# Substitutions in a minibinder against a VbhA family antitoxin

The target is an antitoxin VbhA family protein from Rhodanobacteraceae.

Target sequence: MRNEAEQEHLRRAFHSANSIVALEGWVPTSDALAIQERVIRGELTHDEAVAAHIEAARIAHEKRKTAD

Starting binder: MKEKDKKAFFIIIEALKSDDPKIDKELDGLYKEAKEENDDAMVDIVEQARKYRKTGDEEYKEAVLNLLAIFAAKLQE

Predicted complex (target, then binder):
Amino acid sequence: MRNEAEQEHLRRAFHSANSIVALEGWVPTSDALAIQERVIRGELTHDEAVAAHIEAARIAHEKRKTAD
Amino acid sequence: MKEKDKKAFFIIIEALKSDDPKIDKELDGLYKEAKEENDDAMVDIVEQARKYRKTGDEEYKEAVLNLLAIFAAKLQE
Repeated sequence: MRNEAEQEHLRRAFHSANSIVALEGWVPTSDALAIQERVIRGELTHDEAVAAHIEAARIAHEKRKTAD
Repeated sequence: MKEKDKKAFFIIIEALKSDDPKIDKELDGLYKEAKEENDDAMVDIVEQARKYRKTGDEEYKEAVLNLLAIFAAKLQE
């Protein structure tokens, strides 16, 4: 768990990172923002968030293959 | 951000935008460096970027961008 100062620092870090990526035309989905928020609160480690995104890509890829 | 981290960030962003084989060489260097440093997050980012470049499938691009956000946020710790 993170205290309020740590949460604010990390929230600003994610805001900055999302803004840079937005220049490439990407807007975070609600699911992506939810994962970021869990990391900010200390509910997920950075490594757990990475794993969650990789798994989401794998599932989405499998759905794409079956939808073709 | 450190100069090394800015360079990594730039290489990964270019990997999503360009099919220039020069970028594949840059990714190979980044992958090797990440492996040597035990930077599992960067290894994962490069692997997803390579999948996107080979398939064109948007789910891998989404993974790269989400992982970059986590990477950038971690650099501020």

All structures and binding effects described here are predicted by computation rather than measured.

## K17L + E58R

Binder Lys17, in helix 1, forms a salt bridge with target Glu24, while Glu58, in helix 4, grazes target Arg64. The variant ranks lower than the starting design, which remains the current lead, the design each variant builds on until a better one replaces it. Leucine gives up the salt bridge and arginine brings positive charge near Arg64, so either could be responsible.

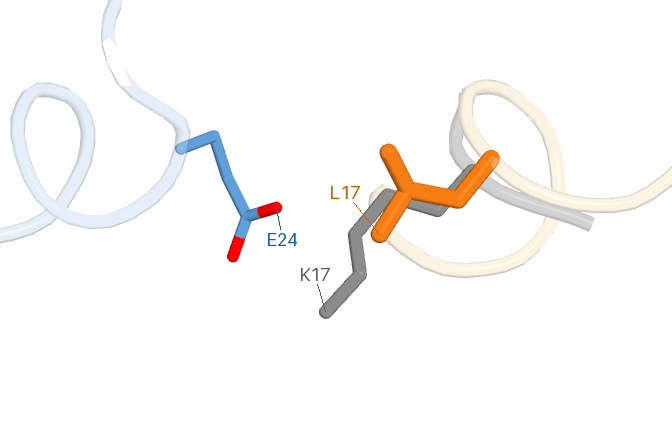
K17L beside target Glu24, with the old side chain gray, the new one orange and the target blue. Dashes in these pictures mark polar contacts in a single prediction; the text goes by what most predictions agree on, which may be fewer bonds.

## Y60E

Tyr60, in binder helix 4, lies against target His61 and hydrogen-bonds to it. Glutamate here is expected to hurt. It hardly reaches His61, and binder Glu59 also loses its hydrogen bond there, suggesting that the aromatic ring helps organize this patch.

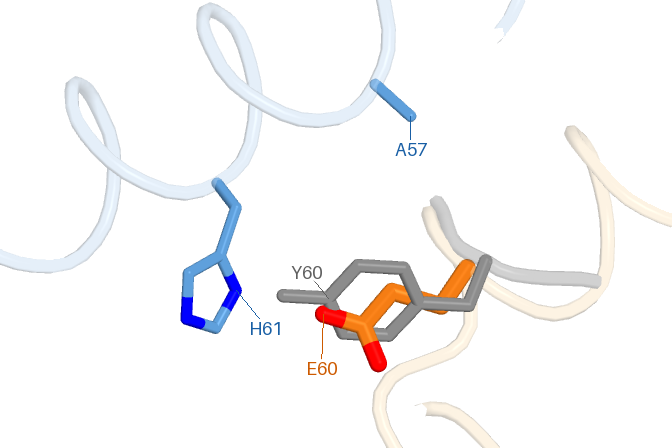
Y60E with target Ala57 and His61.

## E59S + N66Y + I70L

Along binder helix 4, Glu59 pairs with target Arg64 and His61, Asn66 hydrogen-bonds to target His53, and Ile70 sits among target Phe14, His46, Ala49 and Val50. The variant scores below the current lead. Tyrosine reaches target Trp26 and Ala32, but this may not repay the lost salt bridge, the lost histidine hydrogen bonds and leucine's withdrawal from His46.

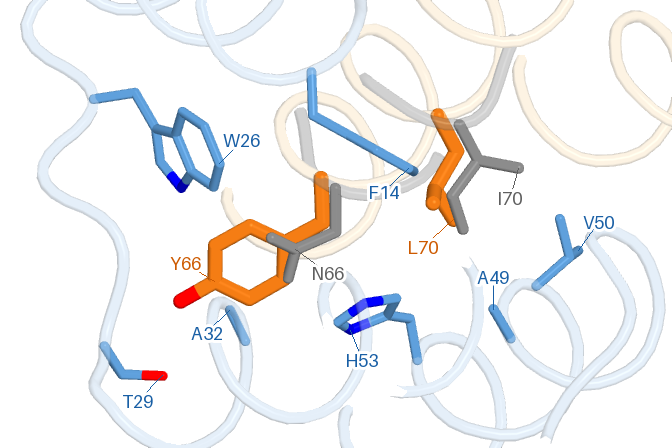
I70L and N66Y with target Phe14, Trp26, Ala32, Val50 and His53.

## I70W

Binder Ile70, nestled among target Phe14, His46, Ala49 and Val50, becomes tryptophan. The variant ranks far worse. The ring loses Ala49, and the contacts of binder Glu59 shift three turns away. Tryptophan is probably too bulky for this site and displaces the helix.

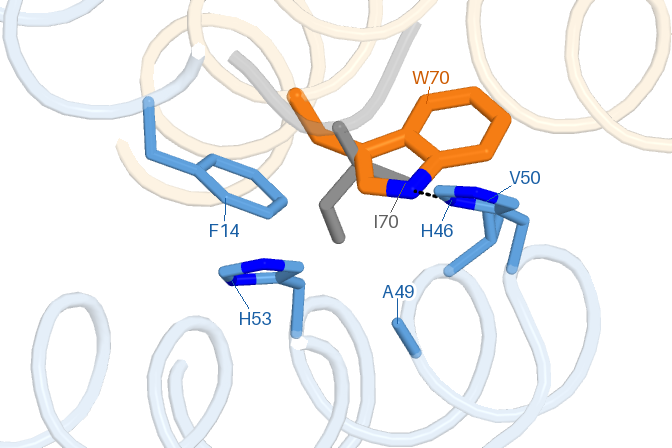
I70W with target Phe14, His46, Ala49, Val50 and His53.

## E59G + N66L

The binder's Glu59 and Asn66, polar partners of target Arg64, His61 and His53, become glycine and leucine. This is computed to be strongly unfavorable. Leucine touches target Ala32 and His53 without a hydrogen bond, while glycine loses the salt bridge and may loosen the helix.

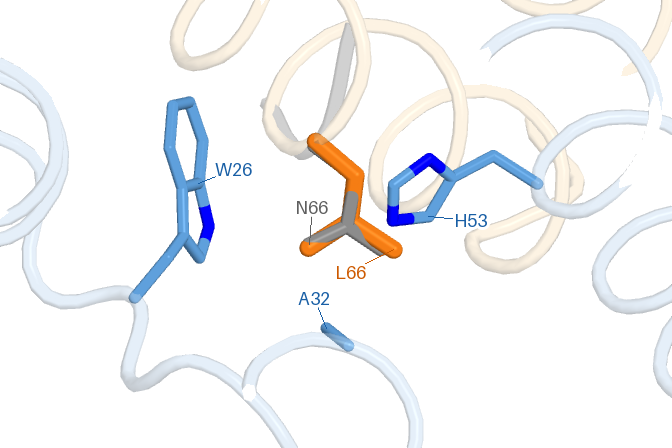
N66L with target Trp26, Ala32 and His53.

## Y60N + I70W

Asparagine replaces binder Tyr60 at target His61, and tryptophan replaces binder Ile70 beside target Phe14 and Ala49. The pair scores far below the current lead. Asparagine finds no lasting partner, and tryptophan again loses Ala49. Since I70W alone ranks far worse, it may be enough to explain the drop.

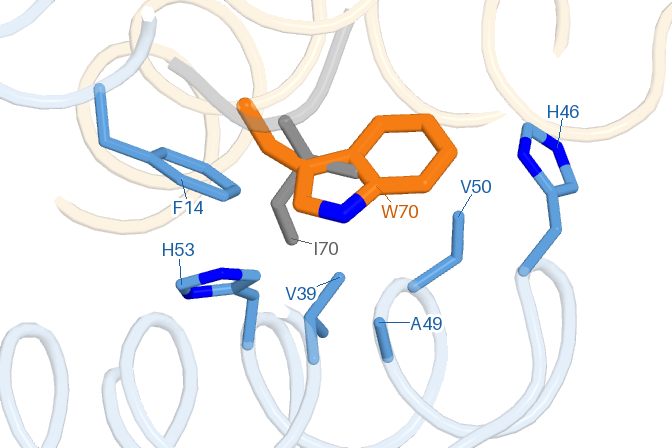
I70W among target Phe14, Val39, His46, Ala49 and Val50.

## D44S

Asp44, in binder helix 3, rests against target Val50 and Ile54. With serine the design ranks about the same, and the current lead stays. The shorter side chain keeps only Ile54, which suggests that neither the charge nor its contact with Val50 is essential.

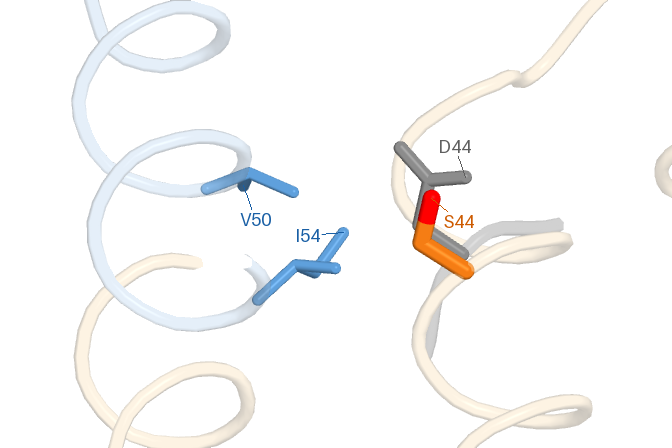
D44S with target Val50 and Ile54.

## E59V + Y60K + E62R

In binder helix 4, Glu59 pairs with target Arg64, both it and Tyr60 engage target His61, and Glu62 hydrogen-bonds to target Trp26. Replacing all three is expected to hurt. Each new side chain only skims the target. Besides removing polar bonds, the substitutions make this stretch more positive, which probably suits Arg64 poorly.

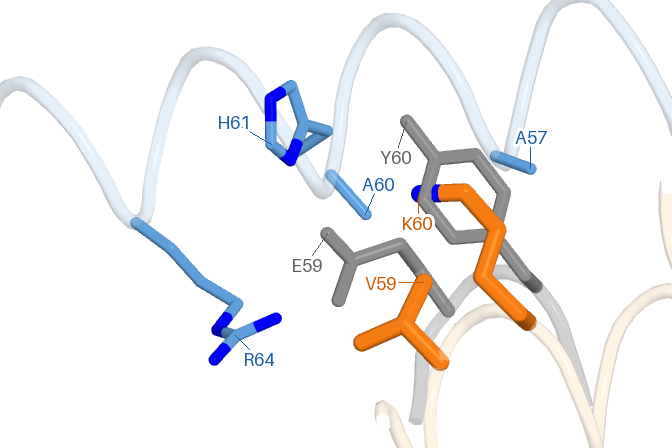
E59V and Y60K with target Ala57, Ala60, His61 and Arg64.

## L65Y

Leu65, in binder helix 4, lies against target Val21 and Trp26. Tyrosine is computed to be favorable, and this variant becomes the current lead. The ring keeps the same partners, while binder Asn66 loses its hydrogen bond to target His53. The contacts alone do not explain the gain, though a broader ring may cover this nonpolar patch more fully.

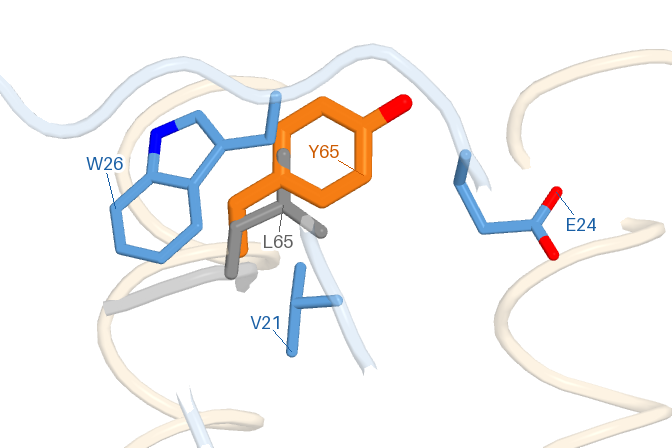
L65Y with target Val21, Glu24 and Trp26.

## F9Y + A63L + A72L

In the current lead, Phe9 of helix 1 has no persistent target contact. In binder helix 4, Ala63 grazes target His53 and Ala57, and Ala72 touches target Ala17. The variant ranks higher, and all three substitutions are carried forward.

Tyr9 and Leu72 both reach target Ile20, Leu63 settles against His53 and Ala57, and binder Lys74 gains a salt bridge to target Asp47. Burying more nonpolar surface plausibly helps, though no single substitution can be credited.

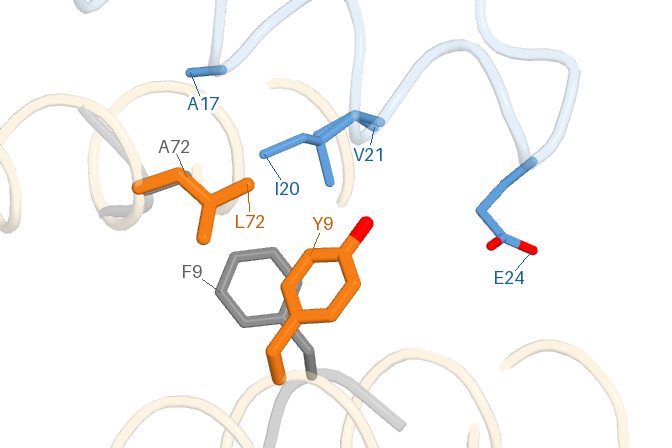
A72L and F9Y with target Ala17, Ile20, Val21 and Glu24.

## N66A + A73S + E77A

In binder helix 4, Asn66 touches target His53 and Ala73 sits against target Ala13 and Phe14. The terminal Glu77 brushes target His9 and His46. This combination ranks worse. Ala66 still meets His53, Ala77 remains peripheral, and Ser73 adds a hydrogen bond to His46. The cost may come from burying a hydroxyl among nonpolar groups or from shrinking residue 66.

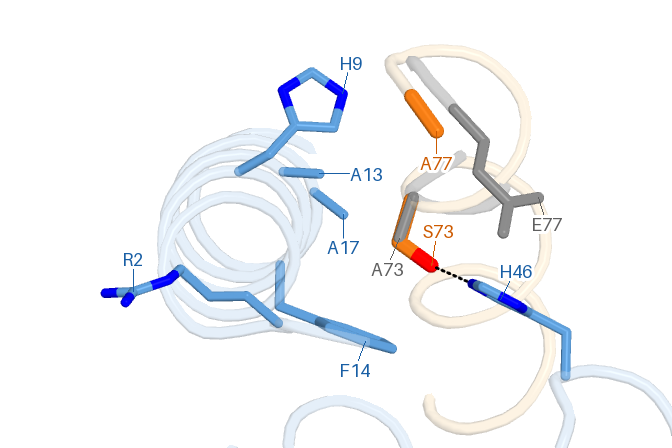
A73S and E77A with target His9, Ala13, Phe14 and His46.

## I13E + L67I + A69V

Ile13, in binder helix 1, leans on target Glu24. In helix 4, Leu67 contacts target Val50 and His53, and Ala69 contacts target Trp26. The variant is expected to hurt greatly. Glu13 puts negative charge beside Glu24, Ile67 trades His53 for target Ile54, and Val69 adds target Phe14, Ala17 and Val21. Repulsion, crowding and the lower helix propensity of beta-branched residues could all contribute.

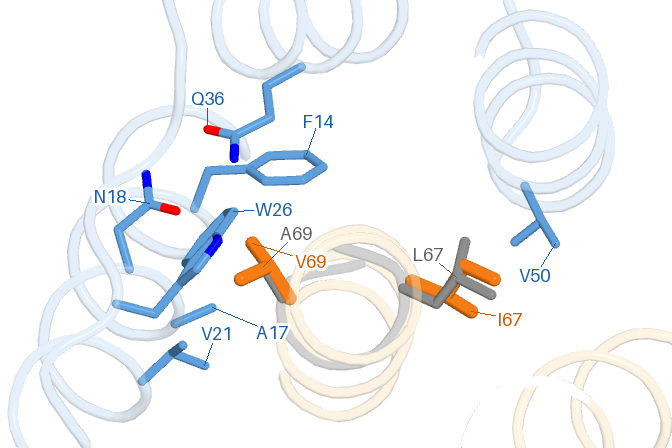
A69V and L67I with target Phe14, Ala17, Val21, Trp26 and Val50.

## A41S + L67I + L72P

Ala41, in binder helix 3, scarcely reaches target Asp47 and Val50. Binder Leu67 meets target Val50 and His53, and Leu72 covers target Ala17 and Ile20. The variant ranks far lower. Ser41 hydrogen-bonds to target His46 and Asp47, but Ile67 loses His53 and Pro72 loses Ile20. Proline cannot donate a backbone hydrogen bond, so distortion of helix 4 is a likely contributor.

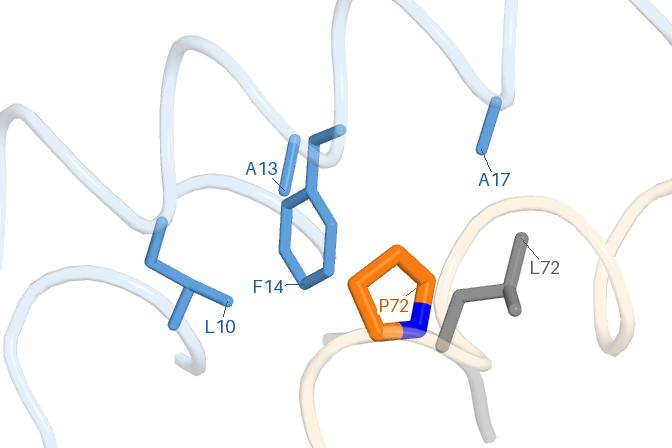
L72P with target Leu10, Ala13, Phe14 and Ala17, the old binder overlaid on the new pose.

## Y65V + L68R

Binder Tyr65 now spans target Val21, Glu24 and Trp26, while Leu68, a turn along helix 4, just brushes Val21. These substitutions are computed to be strongly unfavorable. Arg68 forms a salt bridge with Glu24, but Val65 no longer reaches that residue, and binder Ala69 loses contact with Trp26. The new charge pair apparently cannot make up for the missing ring, although it may carry a cost of its own.

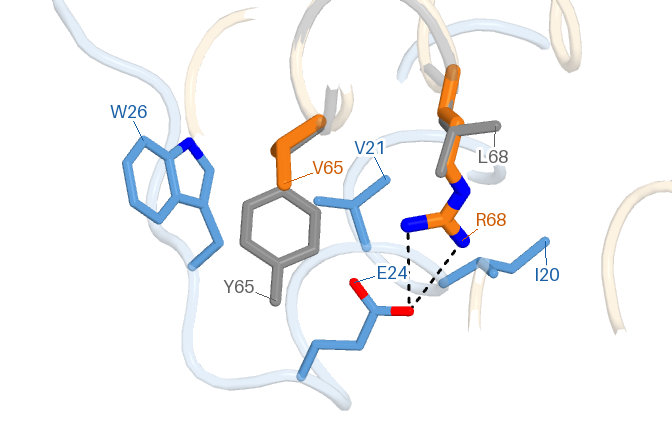
Y65V and L68R with target Ile20, Val21, Glu24 and Trp26.

## A41S + L67E + E77D

Binder Leu67 rests on target Val50 and His53, whereas binder Ala41 and Glu77 make only glancing contacts, near target Asp47 and His9 respectively. The variant scores far below the current lead. Ser41 hydrogen-bonds to Asp47 and Asp77 stays peripheral, but Glu67 loses His53 and binder Lys74 loses its salt bridge. A carboxylate against nonpolar Val50 is the likeliest problem.

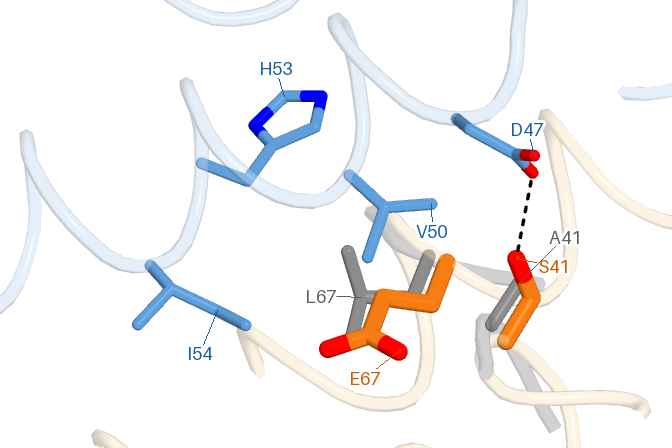
L67E and A41S with target Asp47, Val50, His53 and Ile54.

## Q76L + E77Q

At the end of binder helix 4, Gln76 touches target Ala13 and makes hydrogen bonds involving backbone atoms with it and with target His9. Binder Glu77 hardly engages the target. The pair is expected to help and joins the current lead. Leu76 lies across target Ala13, Ser16 and Ala17, and Gln77 reaches target Leu10. Nonpolar packing here may be worth more than hydrogen bonds that must compete with water.

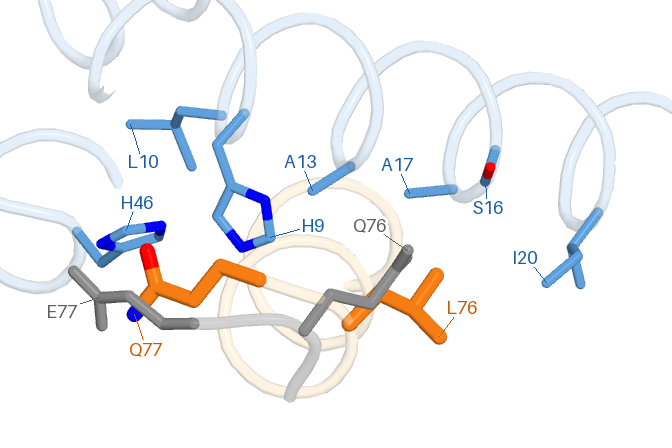
Q76L and E77Q with target His9, Leu10, Ala13, Ser16 and Ala17.

## Y65W + L76I

Binder Tyr65 covers target Val21, Glu24 and Trp26, and binder Leu76 covers target Ala13, Ser16 and Ala17. With tryptophan and isoleucine, the design ranks far worse. Both keep the same partners, so the contacts leave the drop unexplained. The larger ring or the beta branch may fit less comfortably.

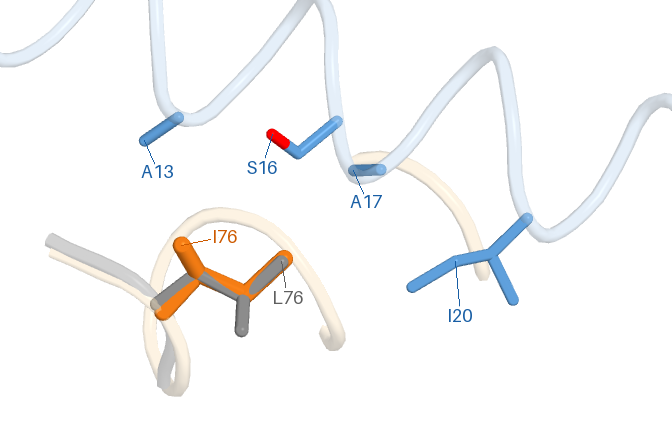
L76I with target Ala13, Ser16, Ala17 and Ile20.

## D44E + L63A

Binder Asp44 touches target Val50 and Ile54, and binder Leu63 lies along target His53, Ile54 and Ala57. The variant scores about level with the current lead and is not kept. Glu44 retains both partners, while Ala63 loses most of its contact. Leu63 may contribute little, or gains elsewhere, such as a hydrogen bond from binder Tyr60 to target His61, may compensate.

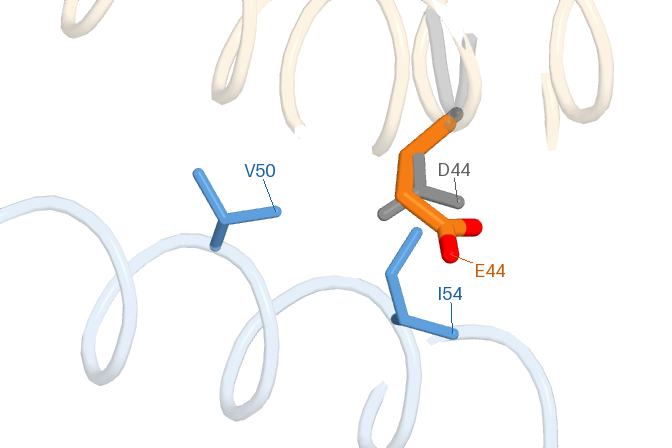
D44E with target Val50 and Ile54.

## K17Q + I70V + Q77A

In the binder, Lys17 pairs with target Glu24, Ile70 contacts target His46, Ala49 and Val50, and Gln77 touches target Leu10. The combination is computed to be roughly neutral, leaving the current lead in place. Gln17 hydrogen-bonds to Glu24, Val70 keeps isoleucine's partners, and Ala77 only skims the surface. The first two probably preserve enough of the original chemistry.

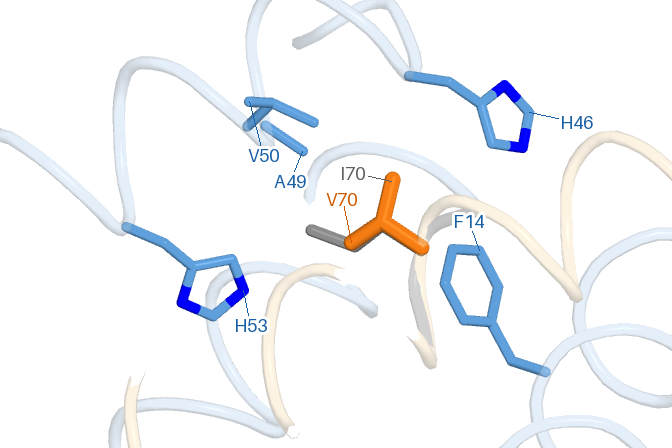
I70V with target Phe14, His46, Ala49, Val50 and His53.

## The final design: F9Y + A63L + L65Y + A72L + Q76L + E77Q

The best design overall is the one reached with Q76L + E77Q. It ranks far better than the start, and its interface is predicted with confidence.

Final binder: MKEKDKKAYFIIIEALKSDDPKIDKELDGLYKEAKEENDDAMVDIVEQARKYRKTGDEEYKELVYNLLAIFLAKLLQ

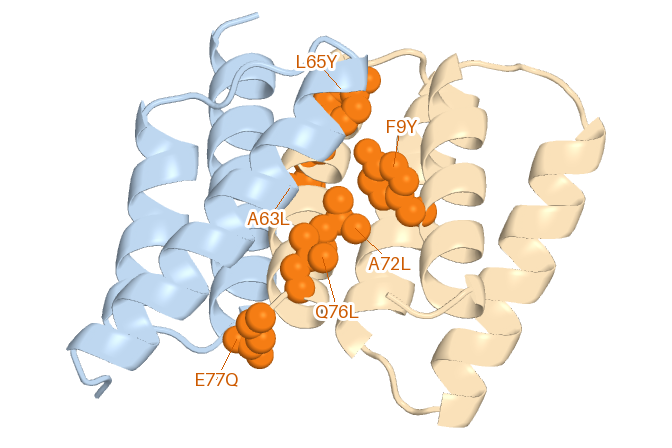
The final complex, with the target pale blue, the binder pale orange and the side chains that differ from the start as orange spheres.

## What this target wants from a binder

The predictions favor an unbroken helix 4 with a closely fitted, largely nonpolar face. Tyrosine at binder position 65, over target Val21 and Trp26, is the only substitution computed to help on its own. Leucines at 72 and 76, each favored as part of a combination, cover the target helix from Ala13 to Ile20. The face is completed by leucine at 67 against target Val50, isoleucine or probably valine at 70, and small alanines at 69 and 73.

Around this face, the predictions favor complementary polar groups: binder Glu59 for target Arg64, Glu62 for target Trp26, Lys74 for target Asp47, and lysine or glutamine at 17 for target Glu24. Binder Tyr60 is best retained near target His61. Binder position 44 appears tolerant, as may be 63 and 77.

The variants that rank lower warn against tryptophan at 70 and, less directly, against like charges near target Glu24 or Arg64, a charge at binder position 67, and proline or glycine in helix 4. Even swaps that keep every partner, such as Y65W + L76I, can be computed to be costly, and an added hydrogen bond or salt bridge does not by itself ensure better predicted binding.